The target was a bacterial protein of the nuclear transport factor 2 family, or possibly a single domain of one. Its binding site was a mostly helical surface with a short stretch of loop, and its partner was a 66-residue minibinder. All structures and binding changes here came from a computational model, and none was observed in an experiment.

Target sequence: MKKTALEILEVFQQSISAQTPDWMDLMDENIVFQGPVDKVEGKEANINLHLEFGKLIRGHELLSITGGENIVSTQVILKIETPSGKIIALDIAEFYTIEEGKIKAMKIYYDPTEYKKEFNL

Starting binder: MTKKEKEELKKKLEKELEEILEKYVNSGDDSEREFYQEAQKLMFKYPAILDGDEVYEYYKKYKKLR

Backbone model:
């Protein structure tokens, strides 16, 4: 049975949280990530981005999720540890484009002010 | 830690990744999760030495050998 866009994203997020590899295979070869501070193109680069960023994550809370046919939107609170050891919280809106069972694009929005200061960006 | 010390530690950790790979390739089906979790755990233990690109390369290597 074909998974819905919402089901695909749920597997993706659960896999990252549970530290299983499923999320890697859900990324399209040409996936594009766009956030407030960087844009990352391609599956391998995005896998590296997620694994490297995963080193910083100290908390994650899904506040809402809404799925359409090809778009899933979420609101999450992400707590990360900065180089100084400080924990900051990012209130993130996420938009995923999902086609043919693969994530084609991820676009995220949050106020990057504190992140930029803490990471000297 | 010096650049040489980091390089020596990285070689040691790559050998550990190879041992983890061999262990799980030889253990039977349904080892993908366990392999990945051990490889990722090693990266999180040495985050300044092992990067995500290496973990992914070993994951692909596991998938090819299965």
């Amino acid at each position: 049975m074909k998974k819905t866009a919402l089901e695909i994203l749920e597997v993706f997020q659960q896999s990252i949280s549970a530290q299983t590899p499923d999320w890697m295979d859900l990324m399209d070869e040409n996936i594009v990530f766009q956030g407030p501070v960087d844009k990352v193109e391609g599956k391998e680069a995005n896998i590296n981005l997620h694994l490297e960023f995963g080193k910083l994550i100290r908390g994650h809370e899904l506040l809402s999720i809404t799925g359409g046919e090809n778009i899933v939107s979420t609101q999450v609170i992400l707590k990360i540890e900065t180089p100084s050891g400080k924990i900051i919280a990012l209130d993130i809106a996420e938009f995923y484009t999902i086609e043919e069972g693969k994530i084609k694009a991820m676009k995220i929005y949050y106020d990057p002010t504190e992140y930029k200061k803490e990471f000297n960006l | 830690m010096t650049k040489k010390e980091k390089e020596e530690l990285k070689k040691k950790l790559e050998k550990e990744l190879e041992e983890i790979l061999e262990k799980y390739v030889n253990s039977g089906d349904d080892s993908e999760r366990e392999f990945y979790q051990e490889a990722q755990k090693l990266m999180f233990k040495y985050p300044a030495i092992l990067d995500g690109d290496e973990v992914y390369e070993y994951y692909k290597k596991y998938k090819k050998l299965r």

The site covered two segments of the target, Ala18 to Asp25 and Lys43 to Lys55, which the binder met with its second and third helices and the loop between them. Each mutant was built on the incumbent, the best design up to that point, and compared with it.

M43Q was predicted to reduce affinity sharply. Met43, on the binder's second helix, had rested against the target's Leu51 and Lys55, and with glutamine there the model could not place the binder reliably. A polar amide was probably a poor substitute for methionine beside a leucine.

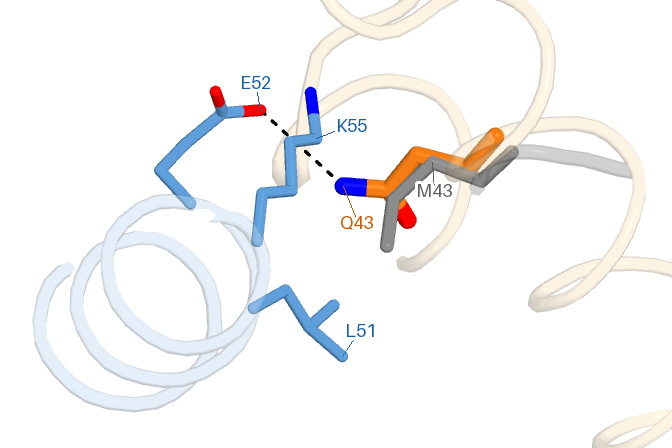
M43Q near the target's Leu51, Glu52 and Lys55, with the old side chain in gray, the new one in orange and target residues in blue. Dashes in these pictures mark polar contacts in a single prediction; only those that persist from model to model count as bonds in the text.

The E32K/Y36M mutant was expected to associate far less readily than the incumbent. Both swaps fell on the second helix, where Glu32 had touched the target's Pro21 and Tyr36 had spread across its Gln19, Thr20, Pro21 and Met24. No dependable binding mode emerged, and the pairing left the blame undivided.

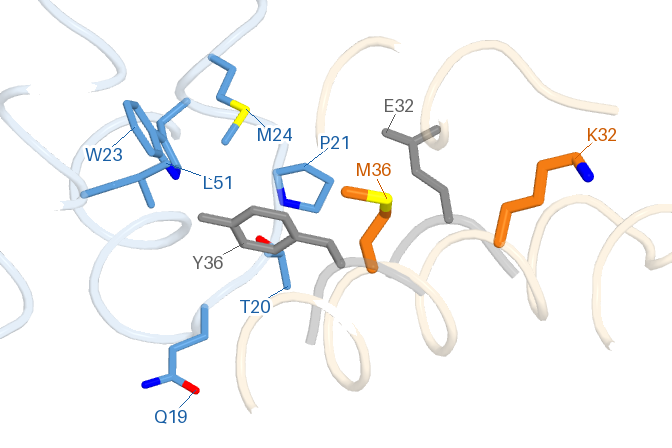
E32K/Y36M laid onto the earlier design's pose, near the target's Gln19, Thr20, Pro21 and Met24.

For E32K alone, the estimated affinity was much lower. Glu32 had sat near a like charge, the target's Asp25, whereas lysine kept the Pro21 contact and formed a salt bridge with the target's Asp22. That looked favorable, so the contacts did not explain the loss.

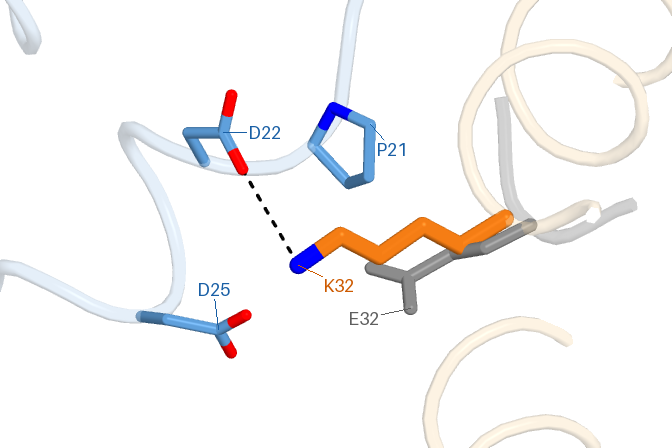
E32K beside the target's Pro21, Asp22 and Asp25.

With E32K/R33S, the modelled interaction lost much of its strength, and the binder's position became uncertain. Serine removed the long side chain that Arg33 had laid against the target's Thr20. Since E32K was damaging by itself, this said little about position 33.

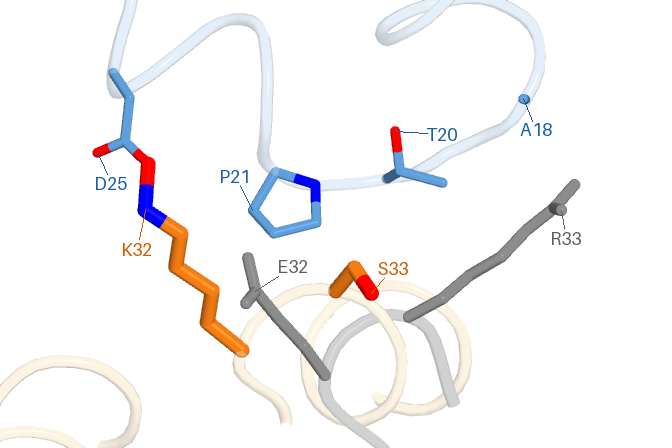
E32K/R33S with the target's Ala18, Thr20, Pro21 and Asp25.

Q40E/M43Q was predicted to weaken binding severely and gave no trustworthy complex. Gln40, on the second helix, had only grazed the target's Gln19 and Leu51. Glutamate would bring a charge near that leucine, but M43Q could have accounted for the result on its own.

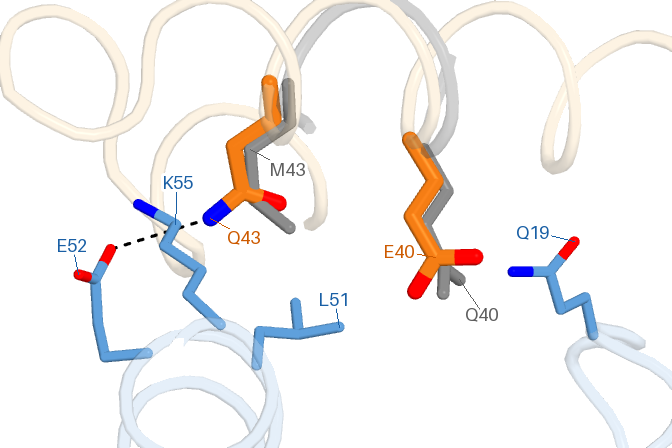
Q40E/M43Q near the target's Gln19, Leu51, Glu52 and Lys55.

Y36M by itself was expected to make association far less favorable, and the binder found no settled position. Methionine is hydrophobic but flexible, and it probably could not replace the broad, flat ring that had covered the target's Pro21 and its neighbors.

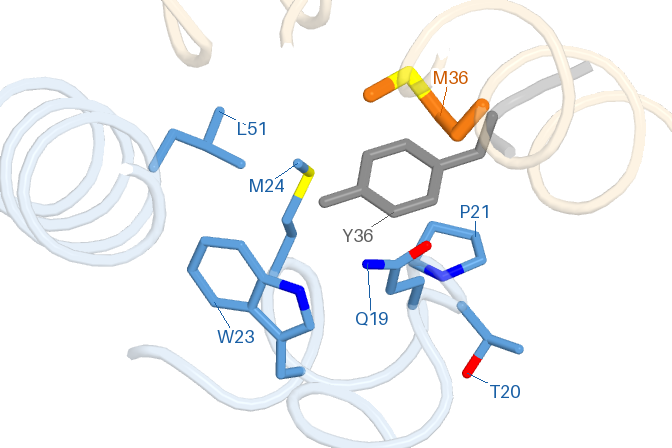
Y36M laid onto the earlier design's pose, near the target's Gln19, Thr20, Pro21, Trp23 and Met24.

The D53V mutant's estimated affinity fell far below the incumbent's. Asp53, early in the third helix, had leaned on the target's Asn48 and hydrogen-bonded to it through the binder's backbone. With valine, the model offered no reliable arrangement. Aspartate often stabilizes a helix's first turn, which valine may have done less well.

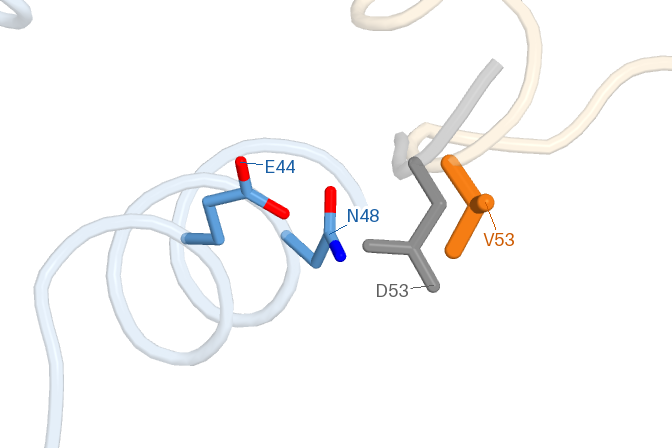
D53V beside the target's Glu44 and Asn48.

Q40A cost the modelled interaction a great deal of strength and left the binder's placement in doubt. Gln40's faint contacts with the target's Gln19 and Leu51 hardly explained such a drop. One inference was that this spot needed a side chain long enough to fill it.

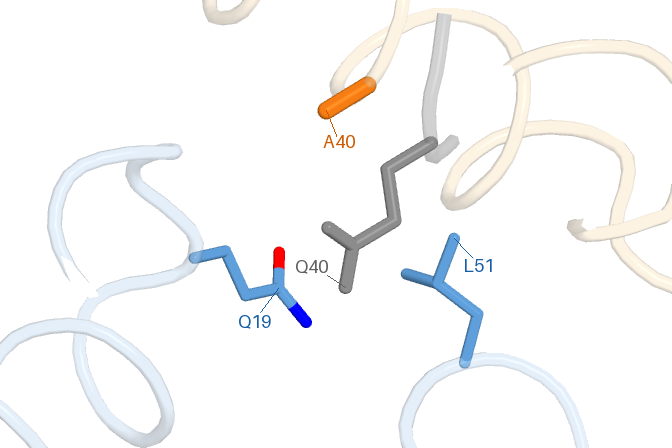
Q40A facing the target's Gln19 and Leu51.

G52I was predicted to cut affinity steeply, with no credible complex. At the start of the third helix, Gly52 had made backbone hydrogen bonds to the target's Asn48 and Glu52. So close an approach probably left no room for a branched side chain.

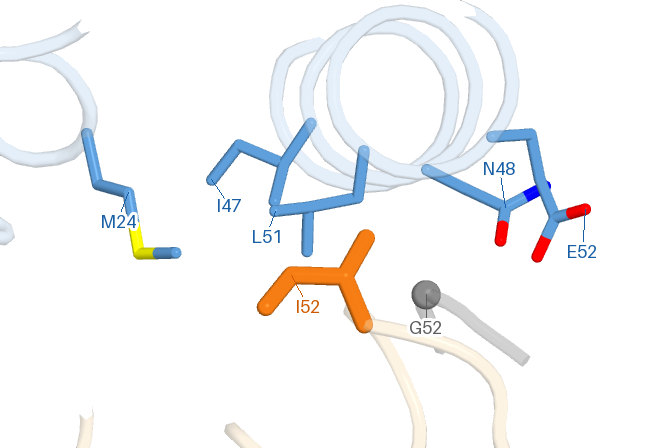
G52I laid onto the earlier design's pose, near the target's Ile47, Asn48, Leu51 and Glu52.

The Q37R/E57R mutant was expected to associate more readily, and it became the incumbent. On the second helix, Gln37 had touched the target's Gln19 and hydrogen-bonded to the backbone of its Ala18. Arginine, longer and richer in donors, kept both contacts and also bonded to the Gln19 backbone. On the third helix, Glu57 had sat near the target's Glu44, and Arg57 removed that like-charge pairing without making a lasting contact. Either swap, or both, could have supplied the gain.

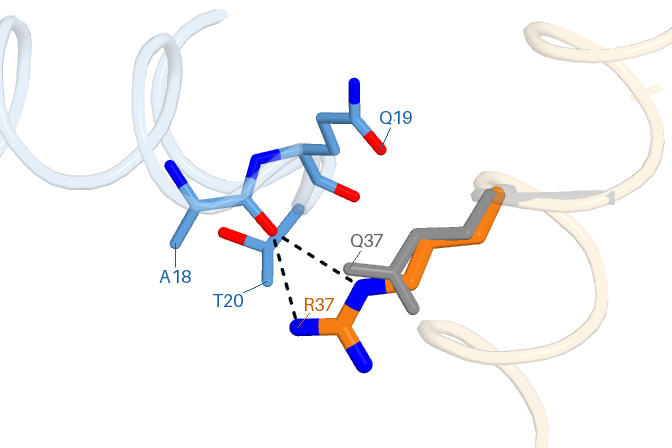
Q37R beside the target's Ala18, Gln19 and Thr20.

For D53V/Y62F, estimated affinity was lower than the new incumbent's. Val53 retained aspartate's backbone bond and packing with the target's Asn48, while position 62, on the third helix, had no consistent target contact as either tyrosine or phenylalanine. The contacts offered no explanation.

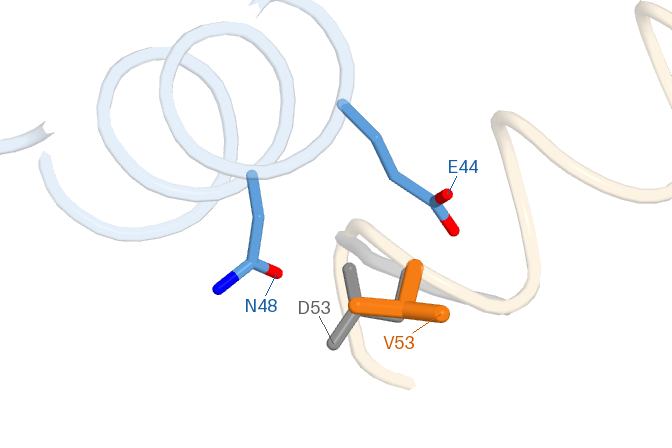
D53V, from the double mutant, near the target's Glu44 and Asn48.

E32K, now added to the Q37R/E57R design, drained much of the modelled interaction's strength. Glu32 had still been resting on the target's Pro21, but this time the lysine mutant could not be positioned with confidence. The cost appeared in both backgrounds.

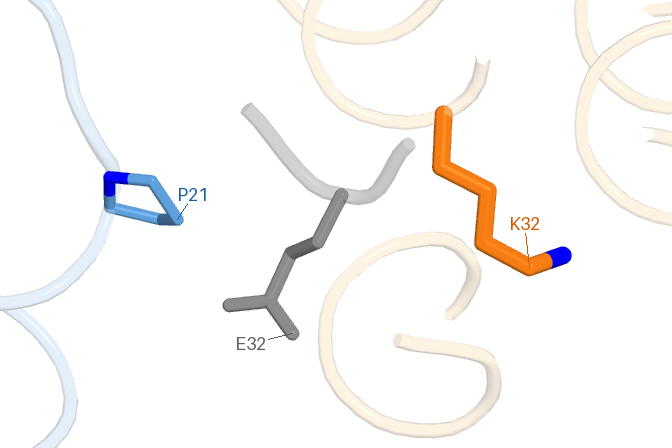
E32K laid onto the earlier design's pose, beside the target's Pro21.

E32K/Y36M on the same incumbent was predicted to reduce affinity greatly, with no well-defined complex. Each swap had been costly alone, and the added arginines did not make up for disturbing both binder residues over the target's Pro21.

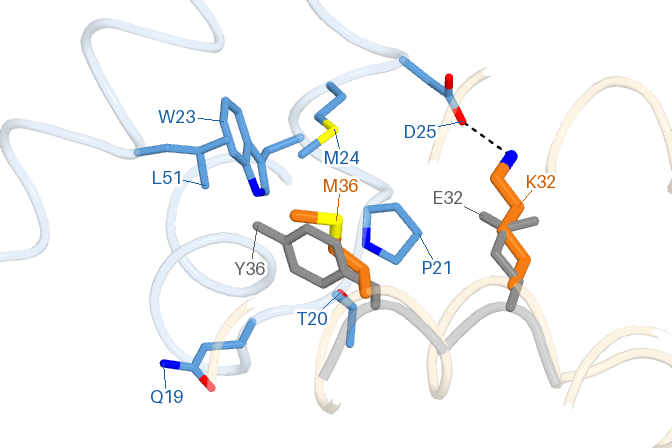
E32K/Y36M near the target's Gln19, Thr20, Pro21, Met24 and Asp25.

D53V without Y62F was expected to associate less readily than the incumbent, so the valine was enough to cause a loss. Its contacts with the target's Asn48 again survived. That fitted a cost within the binder's helix, or a preference for a polar neighbor beside Asn48, though neither was established.

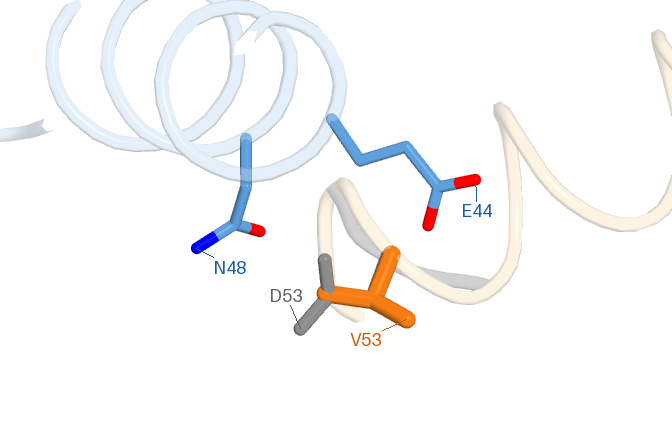
D53V with the target's Glu44 and Asn48.

The E32K/D53V mutant's estimated affinity was far lower. It altered the binder opposite both the target's Pro21 and its Asn48, and no convincing binding mode remained, consistent with each swap's showing alone.

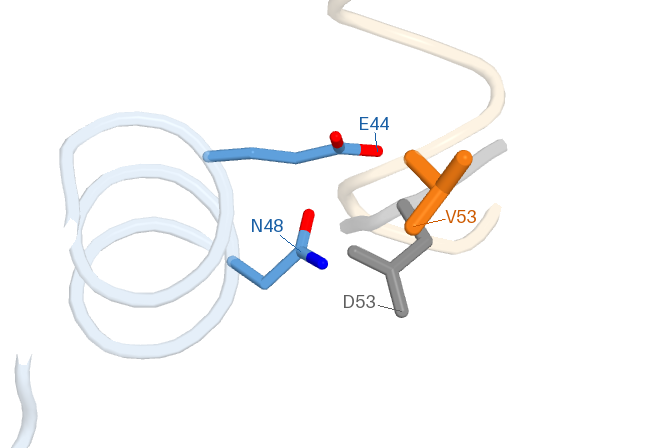
D53V, from the E32K/D53V mutant, beside the target's Glu44 and Asn48.

With E32V, the modelled interaction kept about the same strength, and the incumbent stayed. Valine only brushed the target's Pro21, but it also removed the negative charge near the target's Asp25. Glutamate therefore seemed dispensable, suggesting that the trouble with E32K lay in the lysine.

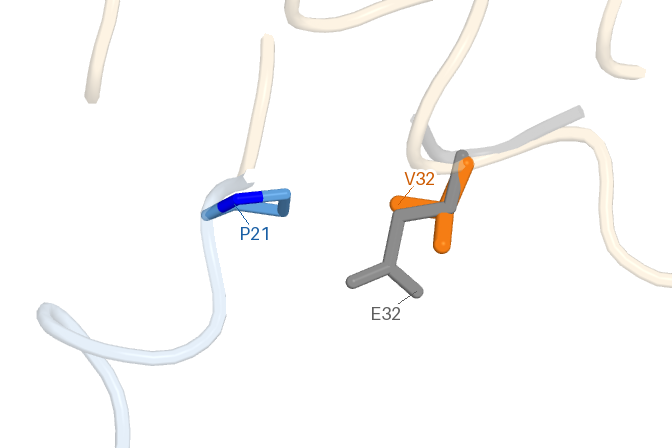
E32V next to the target's Pro21.

P47H/D51E was predicted to lower affinity drastically and left the binding mode unresolved. Both swaps lay in the binder's loop. Pro47 had nestled against the target's Lys55 and bonded to it through the backbone, while Asp51 had skimmed the target's Asn48, Glu52 and Lys55. The loop may have lost its shape, but neither swap was tested alone.

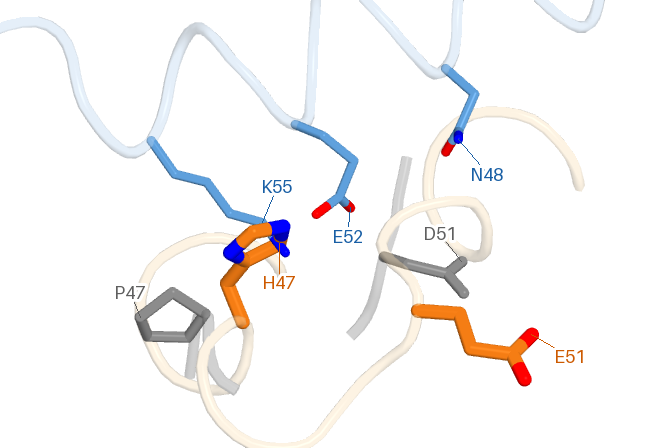
P47H/D51E laid onto the earlier design's pose, near the target's Asn48, Glu52 and Lys55.

The F44L mutant was expected to associate about as readily as the incumbent and did not replace it. Phe44, late in the second helix, had lain against the target's Gly54 and Lys55. Leucine kept only the Lys55 contact, and elsewhere the binder's Glu32 came near the target's like-charged Asp22. A smaller hydrophobic group apparently sufficed.

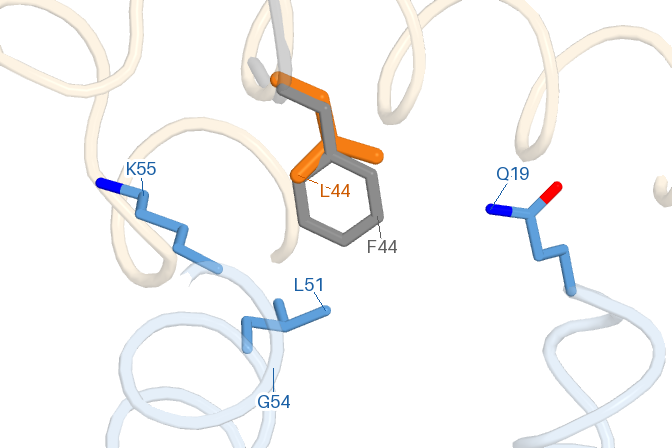
F44L near the target's Leu51, Gly54 and Lys55.

For Q40M, estimated affinity was higher, and the swap was kept. Where glutamine had grazed the target's Gln19 and Leu51, methionine packed properly against Leu51. Given the earlier loss with alanine, the position seemed to reward both reach and hydrophobicity.

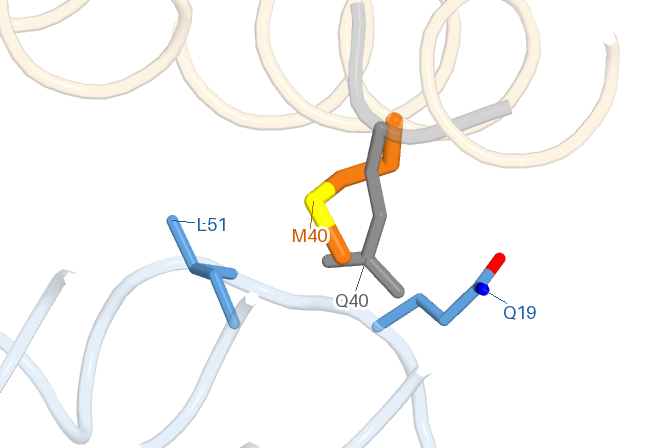
Q40M facing the target's Gln19 and Leu51.

The best design overall was Q37R/Q40M/E57R, predicted to bind far better than the starting binder. Its interface was modelled with confidence and included a hydrogen bond from the binder's Tyr36 to the target's Trp23.

Final binder: MTKKEKEELKKKLEKELEEILEKYVNSGDDSEREFYREAMKLMFKYPAILDGDEVYRYYKKYKKLR

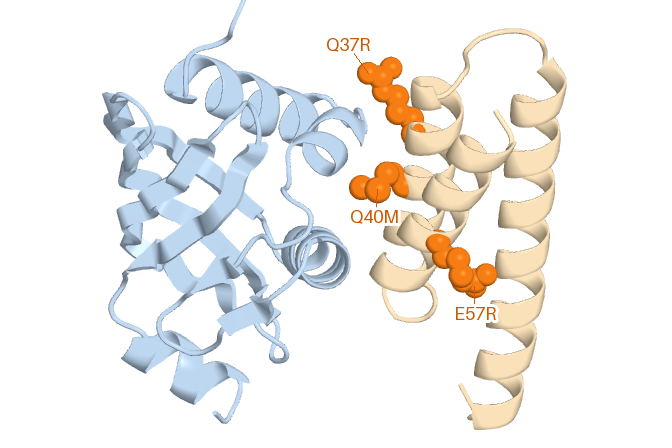
The final complex, with the target in pale blue, the binder in pale orange and the changed side chains as orange spheres.

The predictions favored long hydrophobic side chains around the target's Leu51, with methionine at binder positions 40 and 43 and either phenylalanine or leucine at 44. They favored tyrosine at 36 over the target's Pro21 patch, and glycine at 52 and aspartate at 53 beside its Asn48. Arginines at 37 and 57 helped as a pair, one reaching the target's backbone and the other replacing a like charge.

The binder's Tyr56 and Tyr59 also covered the target's Met24, and its Lys60 and Lys63 formed salt bridges with the target's Glu44 and Asp25, respectively, though none of these positions was varied. The model argued against alanine at binder position 40, glutamine at 43, methionine at 36, bulk at 52, valine at 53 and the paired loop swaps at 47 and 51. At 32 it accepted glutamate or valine but disfavored lysine, even when lysine made a salt bridge.